The starting design is a 68-residue helical minibinder aimed at ribosome maturation factor RimM from Rhodothermales. All structures and binding outcomes here are computed; none has been measured.

Target sequence: MERVDPDELLLMGYVARAHGVRGAFKVVPETDDPTRFETLETIYVGRSPETARPVRLERVQYQPTRRGLIVLLQVAEVTDRDAAQALRGLRVYARRSDLPPLAEGEFFLHDLIGLRVETEAGETVGTVIEVLEMPAHLIYVVGRPGRPHAMVPDVEVFVRELDLEGRRLVIRPIEGLLD

Starting binder: MSYDDMTLNEKFAFLFQLALENGEELDPEDFTLEEFVERLEREIPDARREFDDYEDFAEKLERARRRR

Folding the sequences together gives this model.
Amino acid sequence: MERVDPDELLLMGYVARAHGVRGAFKVVPETDDPTRFETLETIYVGRSPETARPVRLERVQYQPTRRGLIVLLQVAEVTDRDAAQALRGLRVYARRSDLPPLAEGEFFLHDLIGLRVETEAGETVGTVIEVLEMPAHLIYVVGRPGRPHAMVPDVEVFVRELDLEGRRLVIRPIEGLLD
Amino acid sequence: MSYDDMTLNEKFAFLFQLALENGEELDPEDFTLEEFVERLEREIPDARREFDDYEDFAEKLERARRRR
């Protein structure tokens, strides 16, 4: 097993199920641009970045659905349906260095962990400890000392500024959001 | 985990996400969190079933709860 720094692995999606009888499988993408799979020679599959194993990507196809694209993958190491079905529920990652450079305004979800969360008035709220990628938007999970985590949808009414260089996330909560 | 196991904030995050997926235009600025969740629950009377049927939200939420 080739070791890769887990911080260099970016979540690309989840394996939904086998496709066909030759080992292809469907992946539900967790990336903003699932066509980025086309640029990769190696992907990493496992339950976490720490346990993911490399596999050689041989073919990428897309299947449009009402909720977006489903990605169909064929990898060298998985050649029959039983082997593909064993991957169900596993996560698919790519190494950051294997992806094309980000366009202006793009970011990797891992870069959001650790952001200092403040209100527009400058009050400290907490720190981003997790980011949930949902079909309509991201959800920031904000850890706070001595308080339950706060879930903040990444939409303009709540998220006013994302400052990756300054490591800040500026929010405007409605009454009760941070209780 | 079931829908009723969620905090008010977690219910909000789920319902708001579901409403936007369905193409609803929402403006929460005029409401408290509690008022907005009550509104969303009226608009989604099957929220408990929707939560049970929603792929991966419960898993994502449980993972997030374990984070410190």

The binder's first helix lies against the target's Met151, Pro153, Phe158 and His137. Its second helix reaches target residues 174 to 177, while its fourth helix and tail follow the target strand from Ile129 to Met134. Every substitution below is in the binder.

## Positions 17, 20 and 33

Does changing glutamine 17 to leucine, leucine 20 to methionine and leucine 33 to asparagine give the target a stronger partner? No, the prediction is a weaker one. Leu17 packs on the target but cannot keep glutamine's hydrogen bond to target His137. Met20 settles on target Val155, while Asn33 gives up leucine's hold on target residues 174 to 177. The binder also shifts, so the cause is hard to isolate.

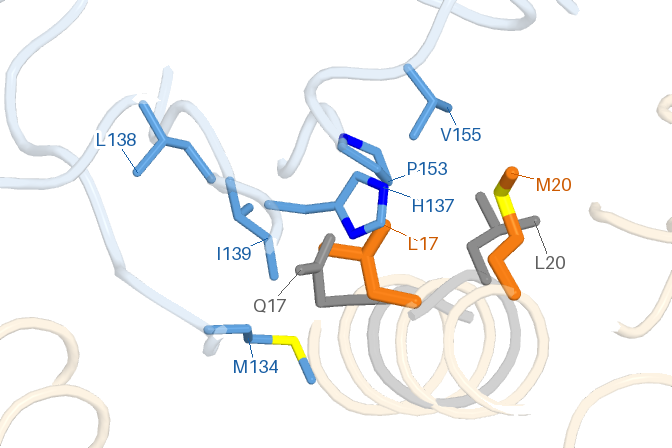
Glutamine 17 to leucine and leucine 20 to methionine near target His137, Ile139 and Val155, with old side chains gray (overlaid on the new pose), new ones orange and target residues blue. Here and below, any dashes link polar atoms that lie close in one sampled model; some don't hold up in repeat predictions, and the text doesn't count them.

## Positions 9 and 57

If asparagine 9 and phenylalanine 57 both become tyrosine, is the binder stronger or weaker? Much weaker, by prediction. No reliable bound arrangement emerges, so the new contacts are unknown. Asn9 normally hydrogen-bonds to the backbone of target Met151, where a bulky ring may not fit, though the change to Phe57, beside target Met134, could also matter.

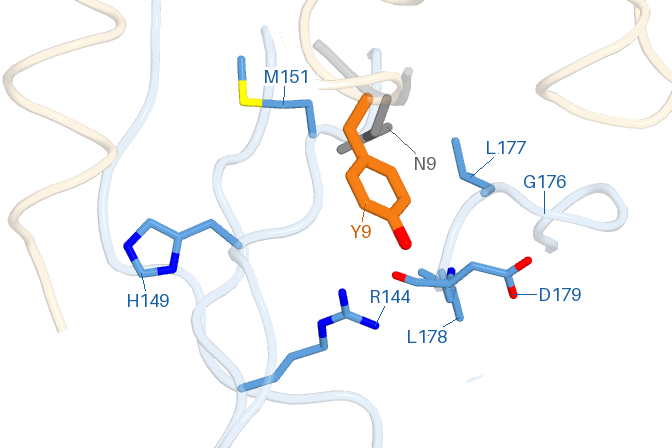
Asparagine 9 to tyrosine, overlaid on the earlier pose near target Met151 and Leu177.

## Positions 12, 21 and 61

Would changing phenylalanine 12 to tyrosine, glutamate 21 to serine and leucine 61 to methionine weaken or strengthen binding? It would most likely weaken it greatly. Tyr12 keeps target Pro153 and Phe158 but loses Leu177, perhaps because a hydroxyl suits this oily patch poorly. Ser21 leaves target Pro135, while Met61 preserves the contact with target Met151.

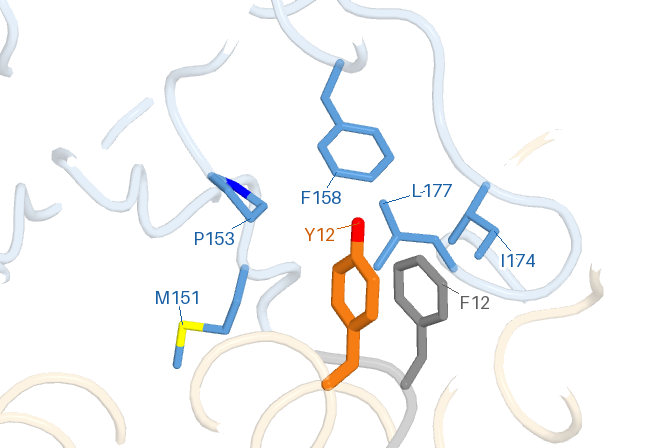
Phenylalanine 12 to tyrosine among target Pro153, Phe158 and Leu177.

## Positions 54, 60 and 67

Are tyrosine 54 to glutamate, lysine 60 to arginine and arginine 67 to isoleucine together a gain or a loss? A predicted loss. Glu54 no longer covers target Met134, and Arg60 keeps a hydrogen bond to the target backbone but leaves Leu132. Ile67 still packs on target Ile129 and Glu130, yet has no charge to pair with the glutamate.

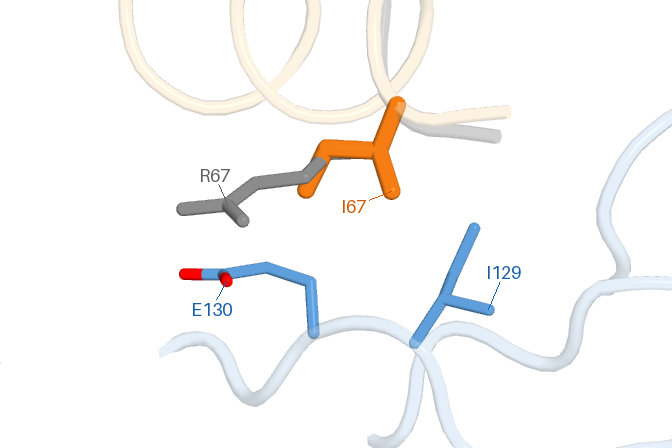
Arginine 67 to isoleucine beside target Ile129 and Glu130, with the old binder overlaid on the new pose.

## Positions 16, 29 and 63

Is the binder improved by phenylalanine 16 to isoleucine, glutamate 29 to leucine and arginine 63 to glutamine? It appears not; predicted binding is about the same. Ile16 loses target Val155 and Phe158, and Leu29 loses the salt bridge to target Arg172. Gln63 removes a positive charge near target Arg91. That relief may offset the losses, or these contacts may simply matter little.

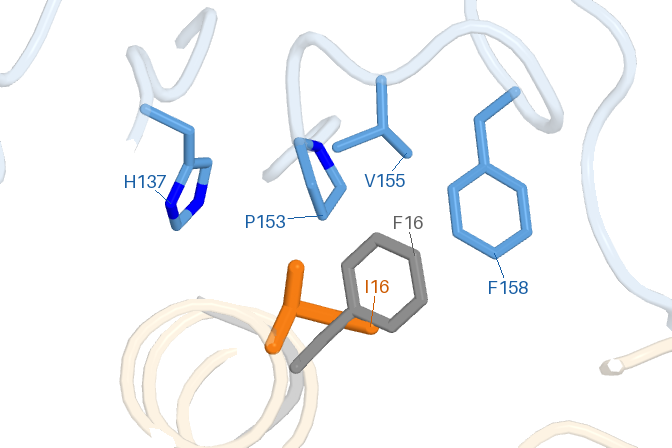
Phenylalanine 16 to isoleucine near target His137, Pro153 and Phe158, with the old binder overlaid on the new pose.

## Positions 20, 57 and 67

Do leucine 20 to phenylalanine, phenylalanine 57 to valine and arginine 67 to lysine make a stronger partner? No, a far weaker one is predicted. Phe20 gains packing around target His137, and Val57 still reaches target Met134. Lys67 keeps the salt bridge to target Glu130 but leaves Ile129. Elsewhere, binder Asn9 loses its hydrogen bond to target Met151, which may outweigh the added packing.

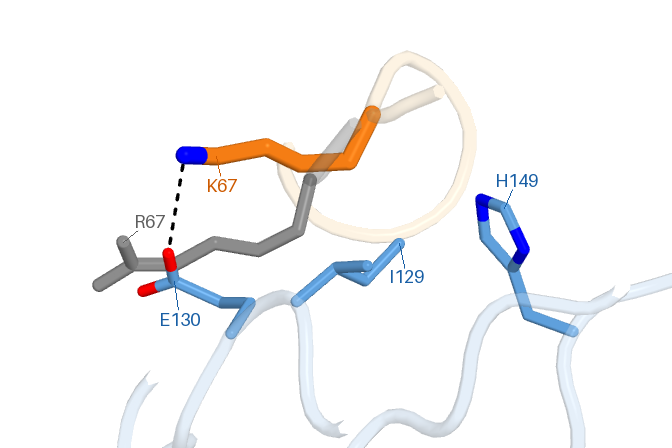
Arginine 67 to lysine beside target Ile129, Glu130 and His149.

## Positions 17 and 67

If glutamine 17 and arginine 67 both become tyrosine, would you call the result stronger or weaker? The model says weaker. Tyr17 lies along target residues 134 to 137 without the hydrogen bond to His137. Tyr67 touches target Ile129 but forfeits the Glu130 salt bridge. Ring packing seems a poor exchange for these polar interactions.

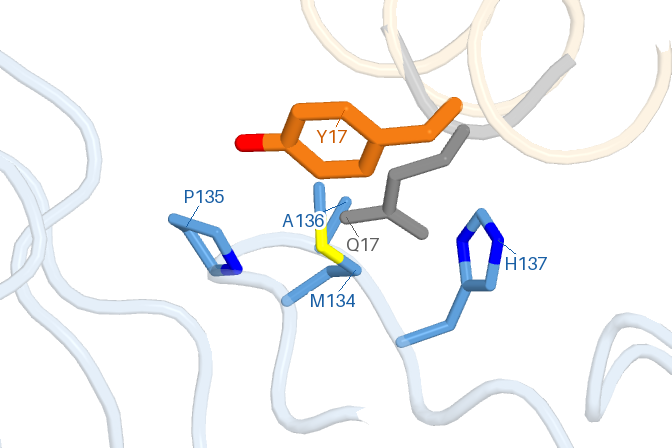
Glutamine 17 to tyrosine along target Met134 to His137, with the old binder overlaid on the new pose.

## Positions 29, 61 and 63

Would a variant with glutamate 29 to aspartate, leucine 61 to glutamine and arginine 63 to tyrosine bind more weakly or more strongly? Far more weakly, most likely. The model cannot place it with confidence. Gln61 puts a polar group where leucine met target Met151, a plausible cost, but the other substitutions cannot be cleared.

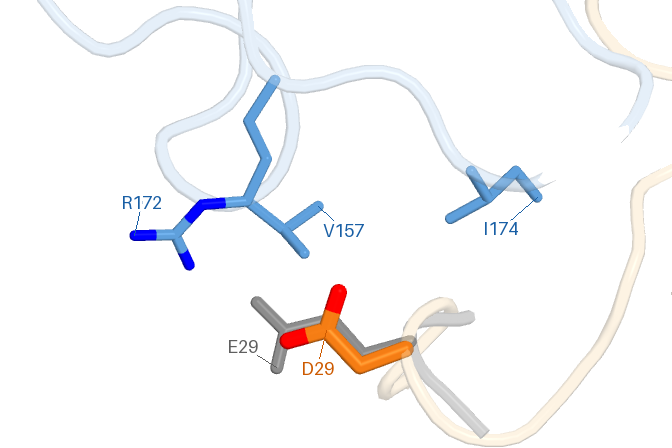
Glutamate 29 to aspartate, overlaid on the earlier pose near target Val157 and Arg172.

## Positions 17 and 64

Would glutamine 17 to serine with alanine 64 to valine be a gain or a loss? A predicted gain, and this variant becomes the best design so far. Ser17 sheds glutamine's packing but keeps the hydrogen bond to target His137. Val64 retains target Val141 and trades Glu130 for packing on Leu132 and His149, probably filling space that alanine left open. Either substitution, or both, could be responsible.

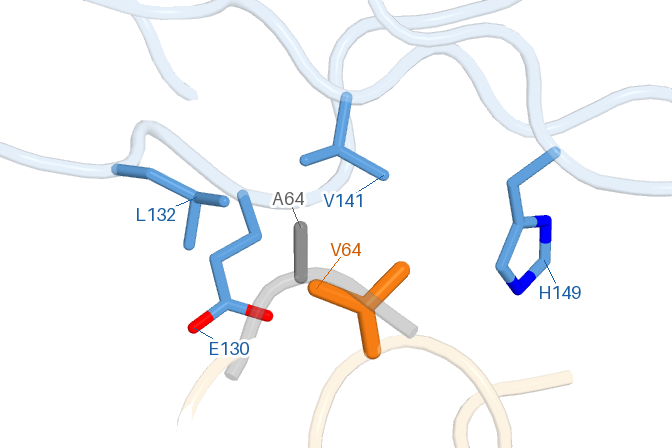
Alanine 64 to valine among target Glu130, Leu132, Val141 and His149.

## Positions 16, 48 and 61

Is this new binder improved by phenylalanine 16 to valine, arginine 48 to alanine and leucine 61 to valine? It appears so: predicted binding strengthens, and all three join Ser17 and Val64 in the best design so far. Val16 keeps only target Pro153, Val61 withdraws from target Met151, and position 48 has no lasting contact either way. Binder Leu20 and Phe36 gain target Val155 and Ile174, respectively. Smaller side chains may let the helices settle, but the contacts do not clearly explain the result.

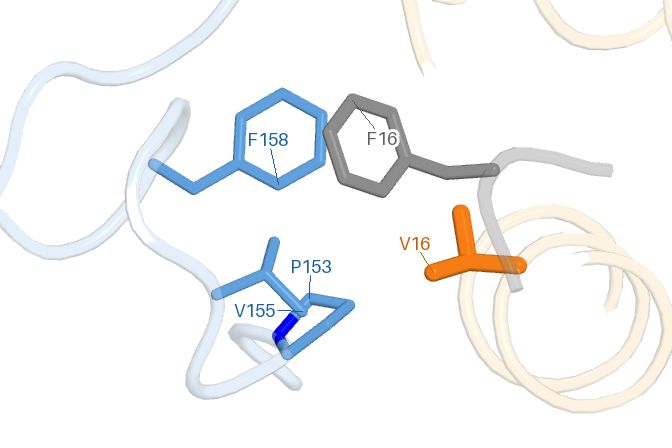
Phenylalanine 16 to valine near target Pro153, Val155 and Phe158.

## Positions 33, 50 and 68

Do leucine 33 to serine, glutamate 50 to glutamine and arginine 68 to tyrosine offer a stronger partner than the best design so far? No, a much weaker one in the model. Ser33 adds hydrogen bonds to the target backbone at Glu175 and Gly176, and Tyr68 adds one at Ile129. However, Gln50 loses the salt bridge to target Arg88, and serine offers target Ile174 and Leu177 less oily surface. The new bonds apparently do not compensate.

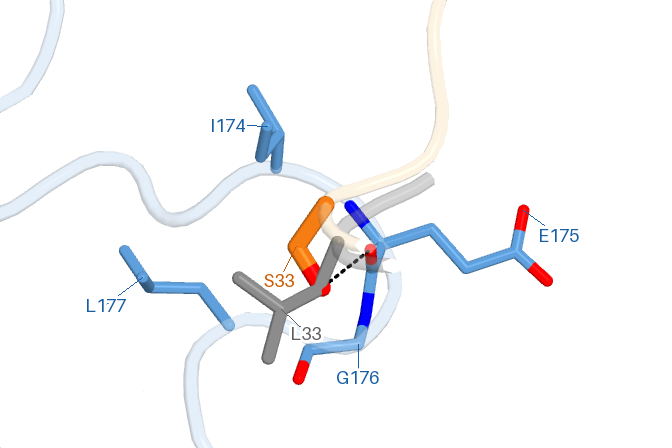
Leucine 33 to serine against target Ile174 to Leu177.

## Positions 13 and 36

If alanine 13 becomes serine and phenylalanine 36 becomes leucine, is binding stronger or weaker? Much weaker, the model suggests. Ser13 still touches target Met151, and Leu36 target Ile174, though binder Val16 and Tyr54 lose their packing. A hydroxyl against methionine may be costly, but the contacts explain little of so large a change.

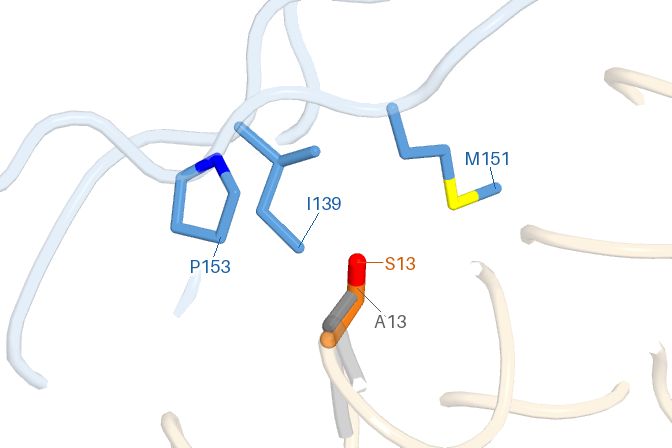
Alanine 13 to serine near target Ile139, Met151 and Pro153.

## Positions 21, 59 and 67

Would glutamate 21 to tryptophan, glutamate 59 to glutamine and arginine 67 to serine loosen or tighten binding? Most likely loosen it, by a wide margin. Trp21 merely keeps the contact with target Pro135. Gln59 drops the salt bridge to target Arg47, and Ser67 loses its hold on target Ile129, Glu130 and His149. The missing charge pairs are a likely cause.

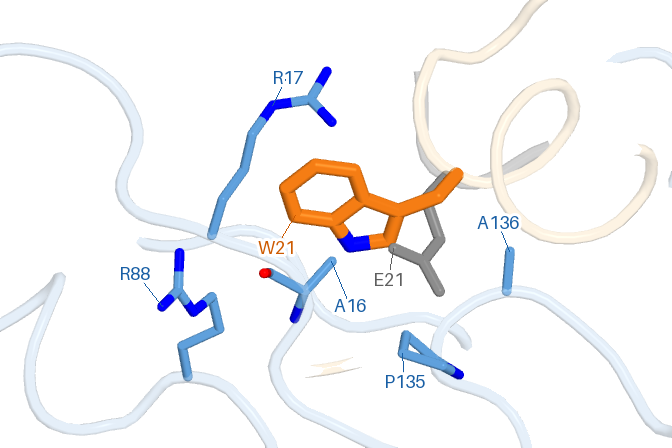
Glutamate 21 to tryptophan near target Arg17, Arg88 and Pro135.

## Positions 9, 13 and 32

Do asparagine 9 to isoleucine, alanine 13 to valine and threonine 32 to leucine amount to a gain or a loss? A large predicted loss. Ile9 reaches target Leu177, but its side chain cannot hydrogen-bond to the Met151 backbone, possibly leaving a polar group unsatisfied. Val13 adds target Ile139, and Leu32 stays on target Glu175.

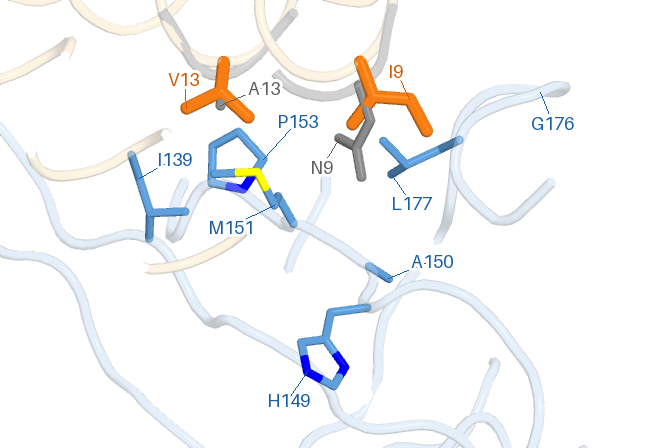
Asparagine 9 to isoleucine and alanine 13 to valine near target Ile139, Met151 and Leu177.

## Positions 13, 18 and 21

Is the binder improved by alanine 13 to leucine, leucine 18 to isoleucine and glutamate 21 to aspartate? It appears not; predicted binding worsens sharply. Position 18 stays off the target, and Asp21 keeps target Pro135. Leu13 extends to target Ile139 and Pro153, but the binder moves and its Asn9 leaves target Met151. The larger side chain may wedge the first helix out of place.

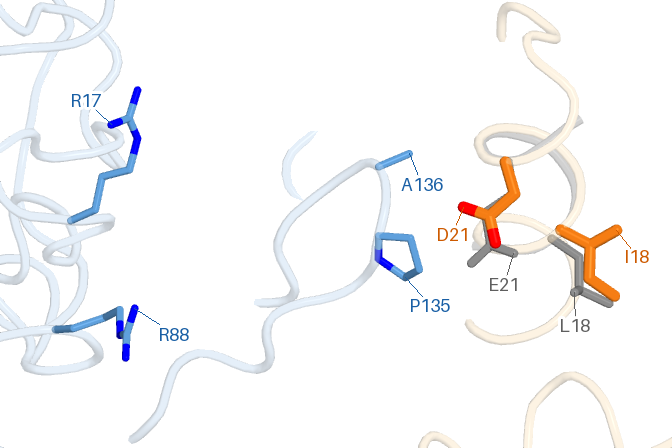
Glutamate 21 to aspartate and leucine 18 to isoleucine, shown with target Arg17, Arg88 and Pro135.

## What the target wants

The best design overall carries Val16, Ser17, Ala48, Val61 and Val64, and is predicted to bind far better than the start.

Final binder: MSYDDMTLNEKFAFLVSLALENGEELDPEDFTLEEFVERLEREIPDAAREFDDYEDFAEKVERVRRRR

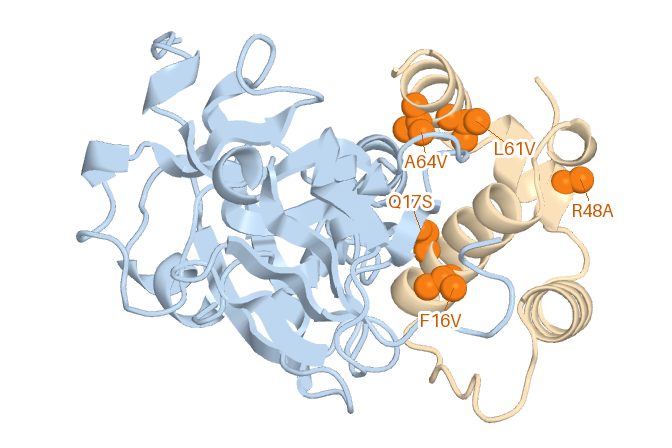
The final complex, with the target pale blue, the binder pale orange and the side chains changed from the start as orange spheres.

Because substitutions always came in groups, each preference is an inference. On the first helix, the predictions favor Asn9 bonding to the backbone of target Met151, a small nonpolar Ala13 beside it, and a hydrogen-bonding side chain such as Ser17 facing target His137. They favor oily Phe12 and Leu33 against target Ile174 and Leu177, Tyr54 and Phe57 over target Met134, and Val64 against target Leu132 and Val141. Valine suffices at binder positions 16 and 61.

Around these, the predictions favor complementary charges: binder Arg67 against target Glu130, Glu50 against target Arg88, and Glu59 against target Arg47. They argue against adding bulk at binder positions 9 and 13, placing polar groups at 12, 13 and 33, and trading an established hydrogen bond or salt bridge for extra packing.